# Mutating a nanobody against a DUF4926 protein

The target was a DUF4926 domain-containing protein from the Bacillus cereus group, possibly a single domain of it.

Target sequence: MFKIGDMVKVVRENQSGEIGEHNIDEGTIGKIVNVFVDEEFADGVCVTNFEVTFDEEPDNIYFEAGALILAE

Starting nanobody: QVQLVESGGGLVQAGGSLRLSCAASGRDFSKYTVGWFRQAQGKEREFVATIRGGGGSTYYTNSVKGRFTISRDDATNTVYLQMNSLKPEDTAIYYCAAVRYGGNFFGTSERIYSYWGQGTQVTVSS

This is the structural model for those sequences.
């Protein structure tokens, strides 16, 4: 459902750091700059991934859809 | 400039051990997922092992489980692959790669990794 150019908000920070520190704060807003459809992940799960740019981050950060919501 | 440099490859007899290092520079990699991939001559590059930033959760391809251990030392910005009980089929160029991943899964596809080292050769003789 998300596409390049969409503004999104991080909502699943805890899952990326479930046994450690968070990658980026929940509520942070970024812009989708790339989409990787059906990328293979652990146990043969295929997951569409979104590359998101954030103003104050040196690198873009990758998320599956469940970690993001549209921002308005 | 962000750089990843692999080291520790070499020639070893079957049953032996090697420890590979992936030294990162130019940026703090403590929040990055780091993966090892390998490519044997004439084959496609394949996933070996990955370690998440933060808590350091790990995932391994089935053929190396119980033999290989990935670990990280964020103070030195270095990730290791301890390879025990090596077999001739482990012969390959080993690459480390890194990505900033904020989701819930372990990424095993090379396409999502943003930074790559140049590789280190591991040769296991019978």
């Amino acid at each position: 459902m998300f596409k390049i150019g969409d503004m999104v908000k991080v909502v699943r920070e805890n899952q990326s750091g479930e046994i450690g520190e968070h990658n980026i704060d929940e509520g942070t807003i970024g812009k989708i700059v790339n989409v990787f459809v059906d990328e293979e992940f652990a146990d043969g799960v295929c997951v569409t991934n979104f590359e998101v740019t954030f103003d104050e981050e040196p690198d873009n950060i990758y998320f599956e859809a469940g970690a993001l919501i549209l921002a308005e | 400039q962000v750089q990843l440099v692999e080291s520790g490859g070499g020639l070893v007899q079957a049953g032996g051990s090697l420890r590979l290092s992936c030294a990162a520079s130019g940026r703090d990699f403590s929040k990055y997922t780091v993966g090892w991939f390998r490519q044997a001559q004439g084959k496609e590059r394949e996933f070996v092992a990955t370690i998440r930033g933060g808590g350091g959760s790990t995932y391994y391809t089935n053929s190396v489980k119980g033999r290989f251990t990935i670990s990280r030392d964020d103070a030195t910005n270095t990730v290791y692959l301890q390879m025990n009980s090596l077999k001739p089929e482990d012969t390959a160029i080993y690459y480390c790669a890194a990505v900033r991943y904020g989701g819930n899964f372990f990424g095993t596809s090379e396409r999502i990794y943003s930074y790559w080292g140049q590789g280190t050769q591991v040769t296991v003789s019978s």

Numbering runs sequentially along each chain, without an antibody scheme. All structures and effects come from computer prediction, and none was confirmed by experiment.

The site combined strands bearing Phe41, Tyr62 and Glu39 with loops bearing Asn23, Asp43, Glu57, Asp59 and Glu64. The nanobody's CDR3 lay across these aromatic and acidic groups, with CDR1 near target Asp59 and CDR2 near target Asp43. Each trial mutated the nanobody and was compared with the reference, the best design up to that point.

## Trial 1: Gly103→His, Phe105→Tyr, Ile112→Tyr

These mutations made the nanobody far less likely to bind, by the model. Gly103 had only skimmed the target, while Phe105 and Ile112 had both packed against target Phe41. Larger side chains may have crowded the interface, but no reliable complex emerged and the mutations could not be judged separately.

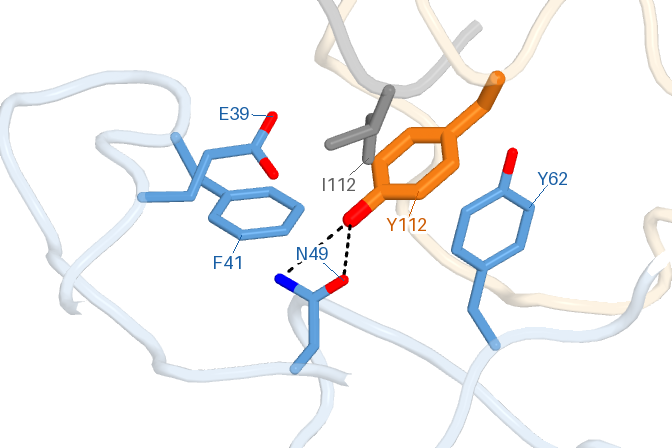
Ile112→Tyr near target Phe41 and Tyr62, with the old side chain in gray, the new one in orange and target residues in blue. Throughout, dashed lines are the polar contacts of just the one model drawn; the discussion ignores those that don't recur across predictions.

## Trial 2: Gly103→Tyr, Asn104→Thr, Ser109→Arg

This variant was a much poorer predicted binder. Asn104 had hydrogen-bonded to the backbone of target Ser16, and Ser109 to target Glu39. Arginine might seem a natural partner for that glutamate, but the model could not place the variant confidently, leaving each mutation's role unknown.

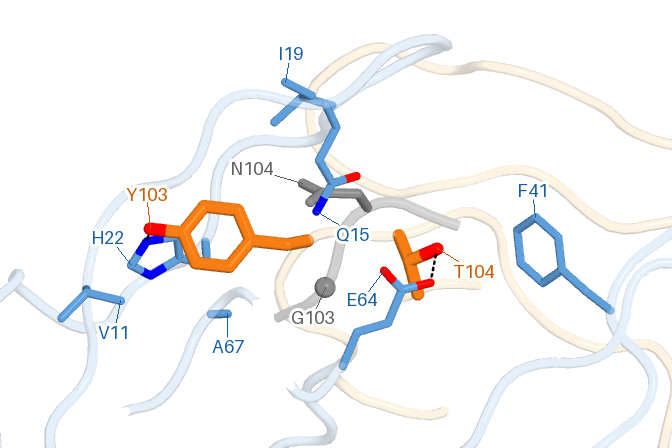
Gly103→Tyr and Asn104→Thr near target Gln15, Glu64 and Ala67.

## Trial 3: Gly103→Val

Gly103→Val alone was predicted to be severely damaging. Valine packed against target Phe63, Glu64 and Ala67, where glycine had made only glancing contact. However, binder Arg100 lost a hydrogen bond to target Asn23, and binder Tyr101 left target Phe41. The loop may need glycine's small size or unusual backbone freedom here.

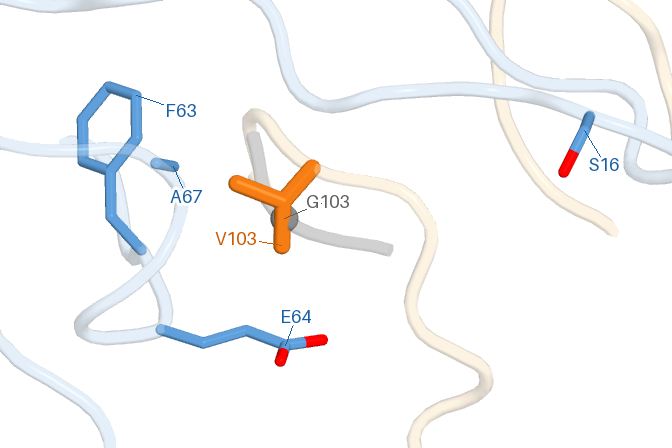
Gly103→Val beside target Phe63, Glu64 and Ala67.

## Trial 4: Phe105→Thr

With Phe105→Thr, the nanobody was predicted to bind worse. The ring had rested on target Phe41, Val47 and Glu64, whereas threonine made only a backbone hydrogen bond to Glu64. Binder Arg100 also lost its hold on target Asn23. A short polar side chain probably could not cover this largely hydrophobic patch.

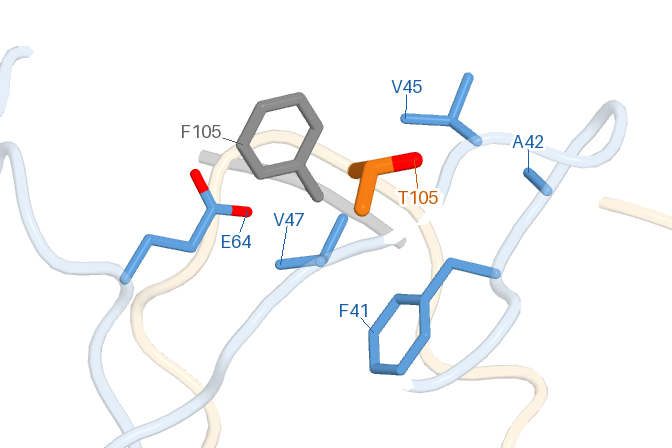
Phe105→Thr facing target Phe41, Val47 and Glu64.

## Trial 5: Tyr32→Lys, Ser57→Trp, Asn104→His

Together these gave a far poorer predicted binder. Tyr32 had packed against and hydrogen-bonded to target Asp59, Asn104 had touched target Gln15, Ser16 and Glu64, and Ser57 had lacked a stable partner. With no trustworthy structure for the variant, the cause remained unresolved.

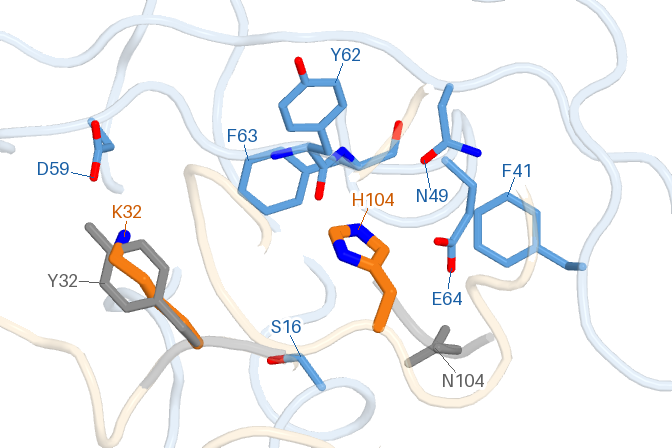
Asn104→His and Tyr32→Lys, overlaid on the earlier pose near target Ser16, Asp59 and Glu64.

## Trial 6: Gly102→Ile

Gly102→Ile was predicted to be advantageous and became part of the reference. Glycine had offered only backbone hydrogen bonding to target Tyr62. Isoleucine kept this, added backbone bonding to target Glu64, and packed against target Arg12, Asn23, Ile61 and Phe63. Binder Arg100 gained a salt bridge to target Asp59, though a few contacts elsewhere were lost. Isoleucine favors extended backbones, so it plausibly supported the strand pairing while filling vacant space.

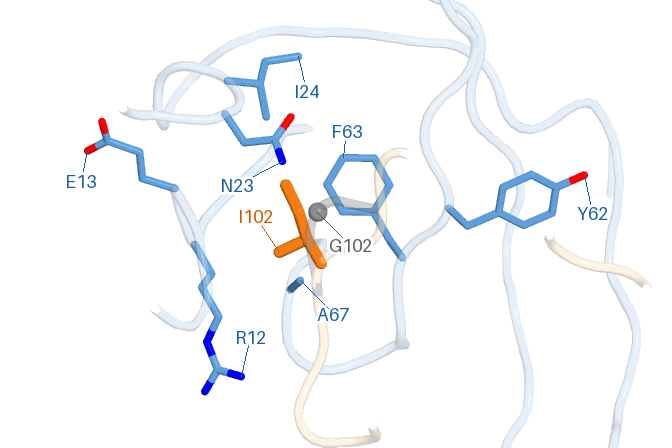
Gly102→Ile among target Arg12, Asn23, Tyr62 and Phe63.

## Trial 7: Gly55→Arg

The model rated this CDR2 mutant much less likely to bind. Gly55 had lightly brushed target Ser16 and Glu18. Despite the nearby negative charge, arginine yielded no dependable binding pose, and the contacts did not explain why.

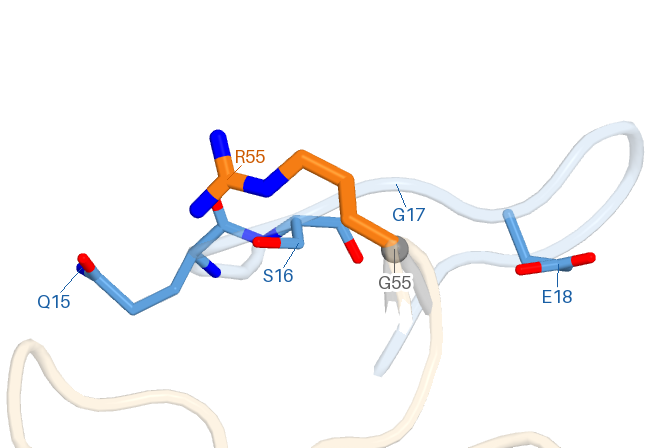
Gly55→Arg, overlaid on the earlier pose near target Ser16 and Glu18.

## Trial 8: Ile112→Asn

Ile112→Asn was predicted to be highly damaging. In the reference, isoleucine had packed against target Phe36 and Tyr62. The variant's placement was uncertain, but a polar amide would probably suit these aromatic rings less well than a hydrocarbon of similar size.

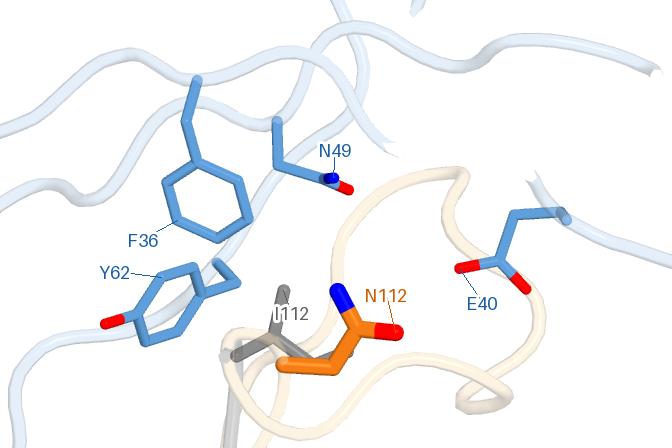
Gly55 aside, Ile112→Asn is overlaid on the earlier pose near target Phe36 and Tyr62.

## Trial 9: Gly55→Asp

Gly55→Asp was predicted to be tolerated, with no clear gain, and was not kept. Aspartate merely grazed target Ile19, much as glycine had grazed Ser16 and Glu18. Glycine was therefore not essential here, and simple charge matching could not explain why aspartate fared better than arginine.

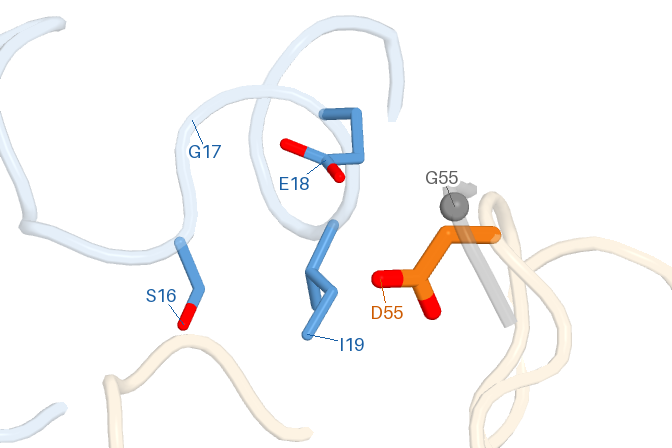
Gly55→Asp near target Ser16, Glu18 and Ile19.

## Trial 10: Gly107→Pro

The Gly107→Pro variant was a better predicted binder and replaced the reference. Glycine had made no lasting contact, whereas proline packed against target Phe41. Binder Tyr101 gained a backbone hydrogen bond to target Gln15, and binder Ile112 reached target Glu39. Proline may have helped both by meeting the aromatic ring and by stiffening CDR3.

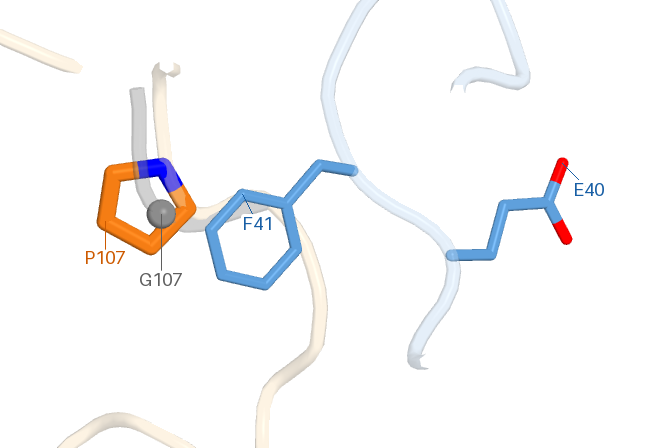
Gly107→Pro beside target Glu40 and Phe41.

## Trial 11: Phe106→Ala

Predicted binding was about the same with Phe106→Ala, so the reference stood. Phe106 had hydrogen-bonded to target Ala42 through its backbone, while alanine only brushed target Phe41. Binder Tyr59 also lost contacts with target Ala42 and Asp43. Unlike its neighbor at 105, this ring appeared to contribute little.

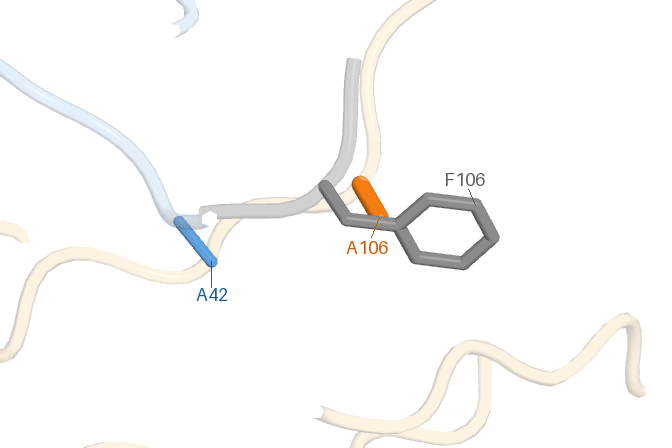
Phe106→Ala near target Ala42.

## Trial 12: Ser57→Val, Ile102→Gly, Pro107→Gly

This combination was predicted to bind far worse. Valine lost the hydrogen bond that Ser57 had by then formed with target Glu18. The glycines gave up packing on target Asn23, Ile61, Phe63 and Phe41, along with backbone bonding to target Glu64. The outcome agreed with trials 6 and 10, though valine's share was unknown.

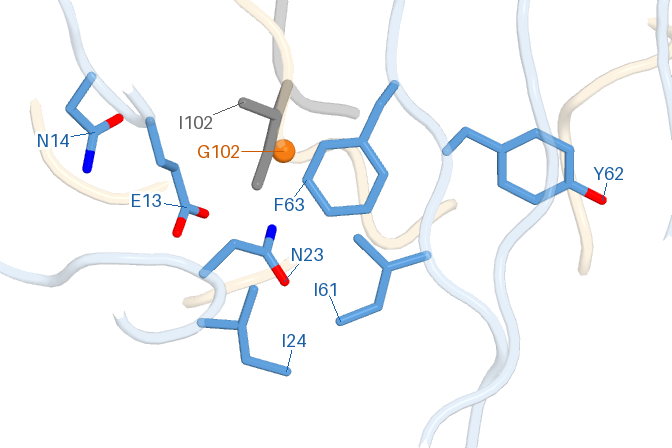
Ile102→Gly among target Asn23, Ile61, Tyr62 and Phe63.

## Trial 13: Arg27→Lys, Thr33→Asn, Thr108→Ala

By the model, this variant was more likely to bind, and all three mutations entered the reference. Lys27 lost arginine's salt bridge to target Asp59, and Asn33 lost threonine's hydrogen bond to target Gln15. Ala108 still packed on target Phe41 and Ala42 but gave up a hydrogen bond. Meanwhile, binder Gln1 reached target Pro58 and Asp59, and binder Phe47 met target Ala42. These framework contacts suggested a small repositioning, but no single mutation could be credited.

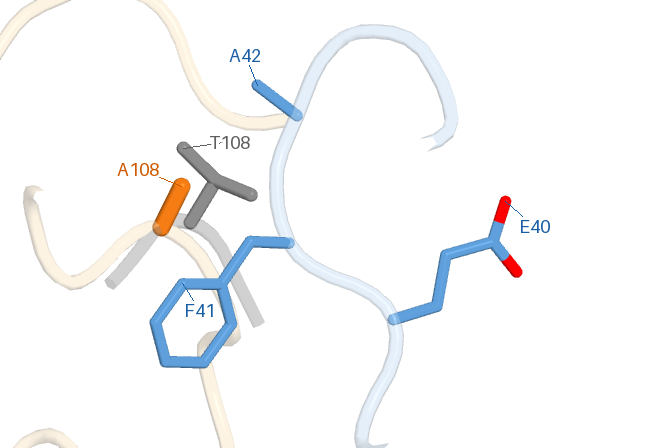
Thr108→Ala beside target Phe41 and Ala42.

## Trial 14: Ser30→Thr, Tyr101→Pro, Ser109→Ala

These mutations were predicted to be very damaging. Ser30 had scarcely met the target, but Tyr101 had packed on target Phe41 and Tyr62 and hydrogen-bonded to Glu64, and Ser109 had hydrogen-bonded to target Glu39. Proline and alanine lack the hydroxyl groups for such bonds. That was a plausible cause, though no convincing complex was available to check it.

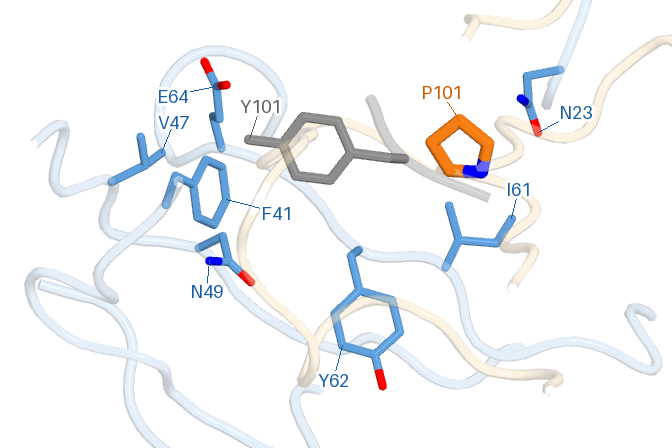
Tyr101→Pro, overlaid on the earlier pose near target Phe41, Tyr62 and Glu64.

## Trial 15: Gly103→Gln

Gly103→Gln produced a much poorer predicted binder. Glutamine packed against target Glu64, which glycine had only skimmed, but binder Phe47 and Ala108 lost target Ala42, and binder Asn62 lost target Asp43. As with valine, a new local contact came with losses elsewhere, suggesting that a side chain here displaced the nanobody.

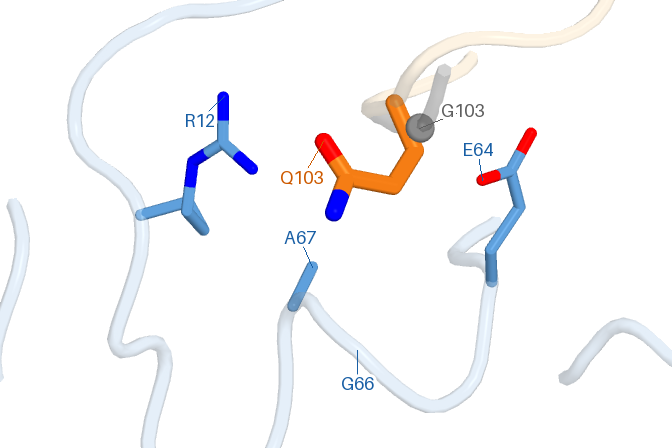
Gly103→Gln near target Arg12, Glu64 and Ala67.

## Trial 16: Tyr32→Phe, Gly55→Leu, Ile102→Leu

The nanobody was predicted to bind much worse with these mutations, and they were not kept. Phe32 still packed on target Asp59 but lacked tyrosine's hydrogen bond. Leu55 packed on target Glu18, where glycine had done little. Leu102 stayed against target Asn23 and Phe63 but lost backbone bonding to Glu64. Any of these could have contributed.

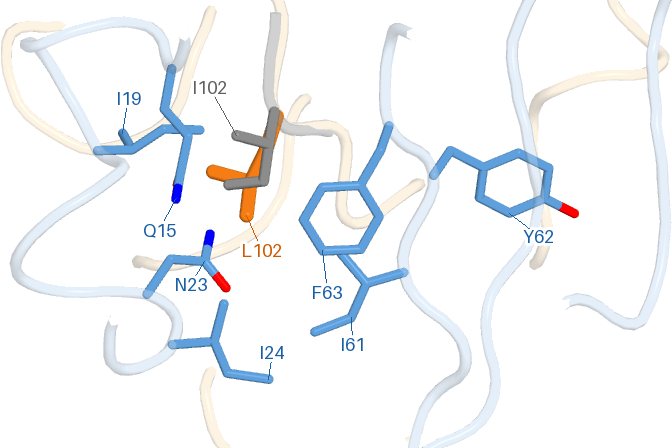
Ile102→Leu among target Ile19, Asn23, Ile61 and Phe63.

## The final design

The best design came from trial 13 and carried Arg27→Lys, Thr33→Asn, Gly102→Ile, Gly107→Pro and Thr108→Ala. It was predicted to bind far better than the starting nanobody, with a confidently modelled interface.

Final sequence: QVQLVESGGGLVQAGGSLRLSCAASGKDFSKYNVGWFRQAQGKEREFVATIRGGGGSTYYTNSVKGRFTISRDDATNTVYLQMNSLKPEDTAIYYCAAVRYIGNFFPASERIYSYWGQGTQVTVSS

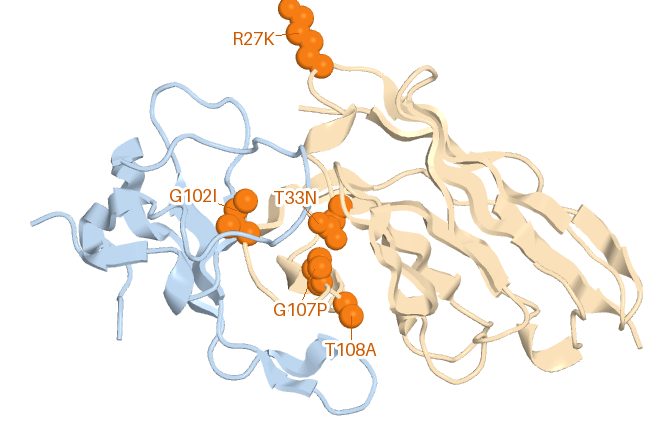
The final complex, with the target pale blue, the nanobody pale orange and side chains that differ from the start as orange spheres.

## What this target wants from a binder

The predictions favored a CDR3 that paired its backbone with target Tyr62 and Glu64 and covered the neighboring hydrophobic surface. Single mutations supported isoleucine at binder position 102, a large nonpolar ring at 105, proline at 107 and a hydrophobic side chain at 112. The ring at 106 was dispensable.

Polar partners surrounded this core. Binder Arg100 paired with target Glu57 and Asp59, and binder Ser109 and Arg111 with target Glu39. Binder Tyr32 and Tyr115 hydrogen-bonded to target Asp59, and binder Tyr101 to target Glu64. These roles rested mainly on modelled contacts, since none of these residues was mutated alone.

The predictions disfavored replacing binder Gly103, putting small polar residues at 105 or 112, and placing arginine at 55. Although the site was acidic, no variant that added positive charge improved predicted binding.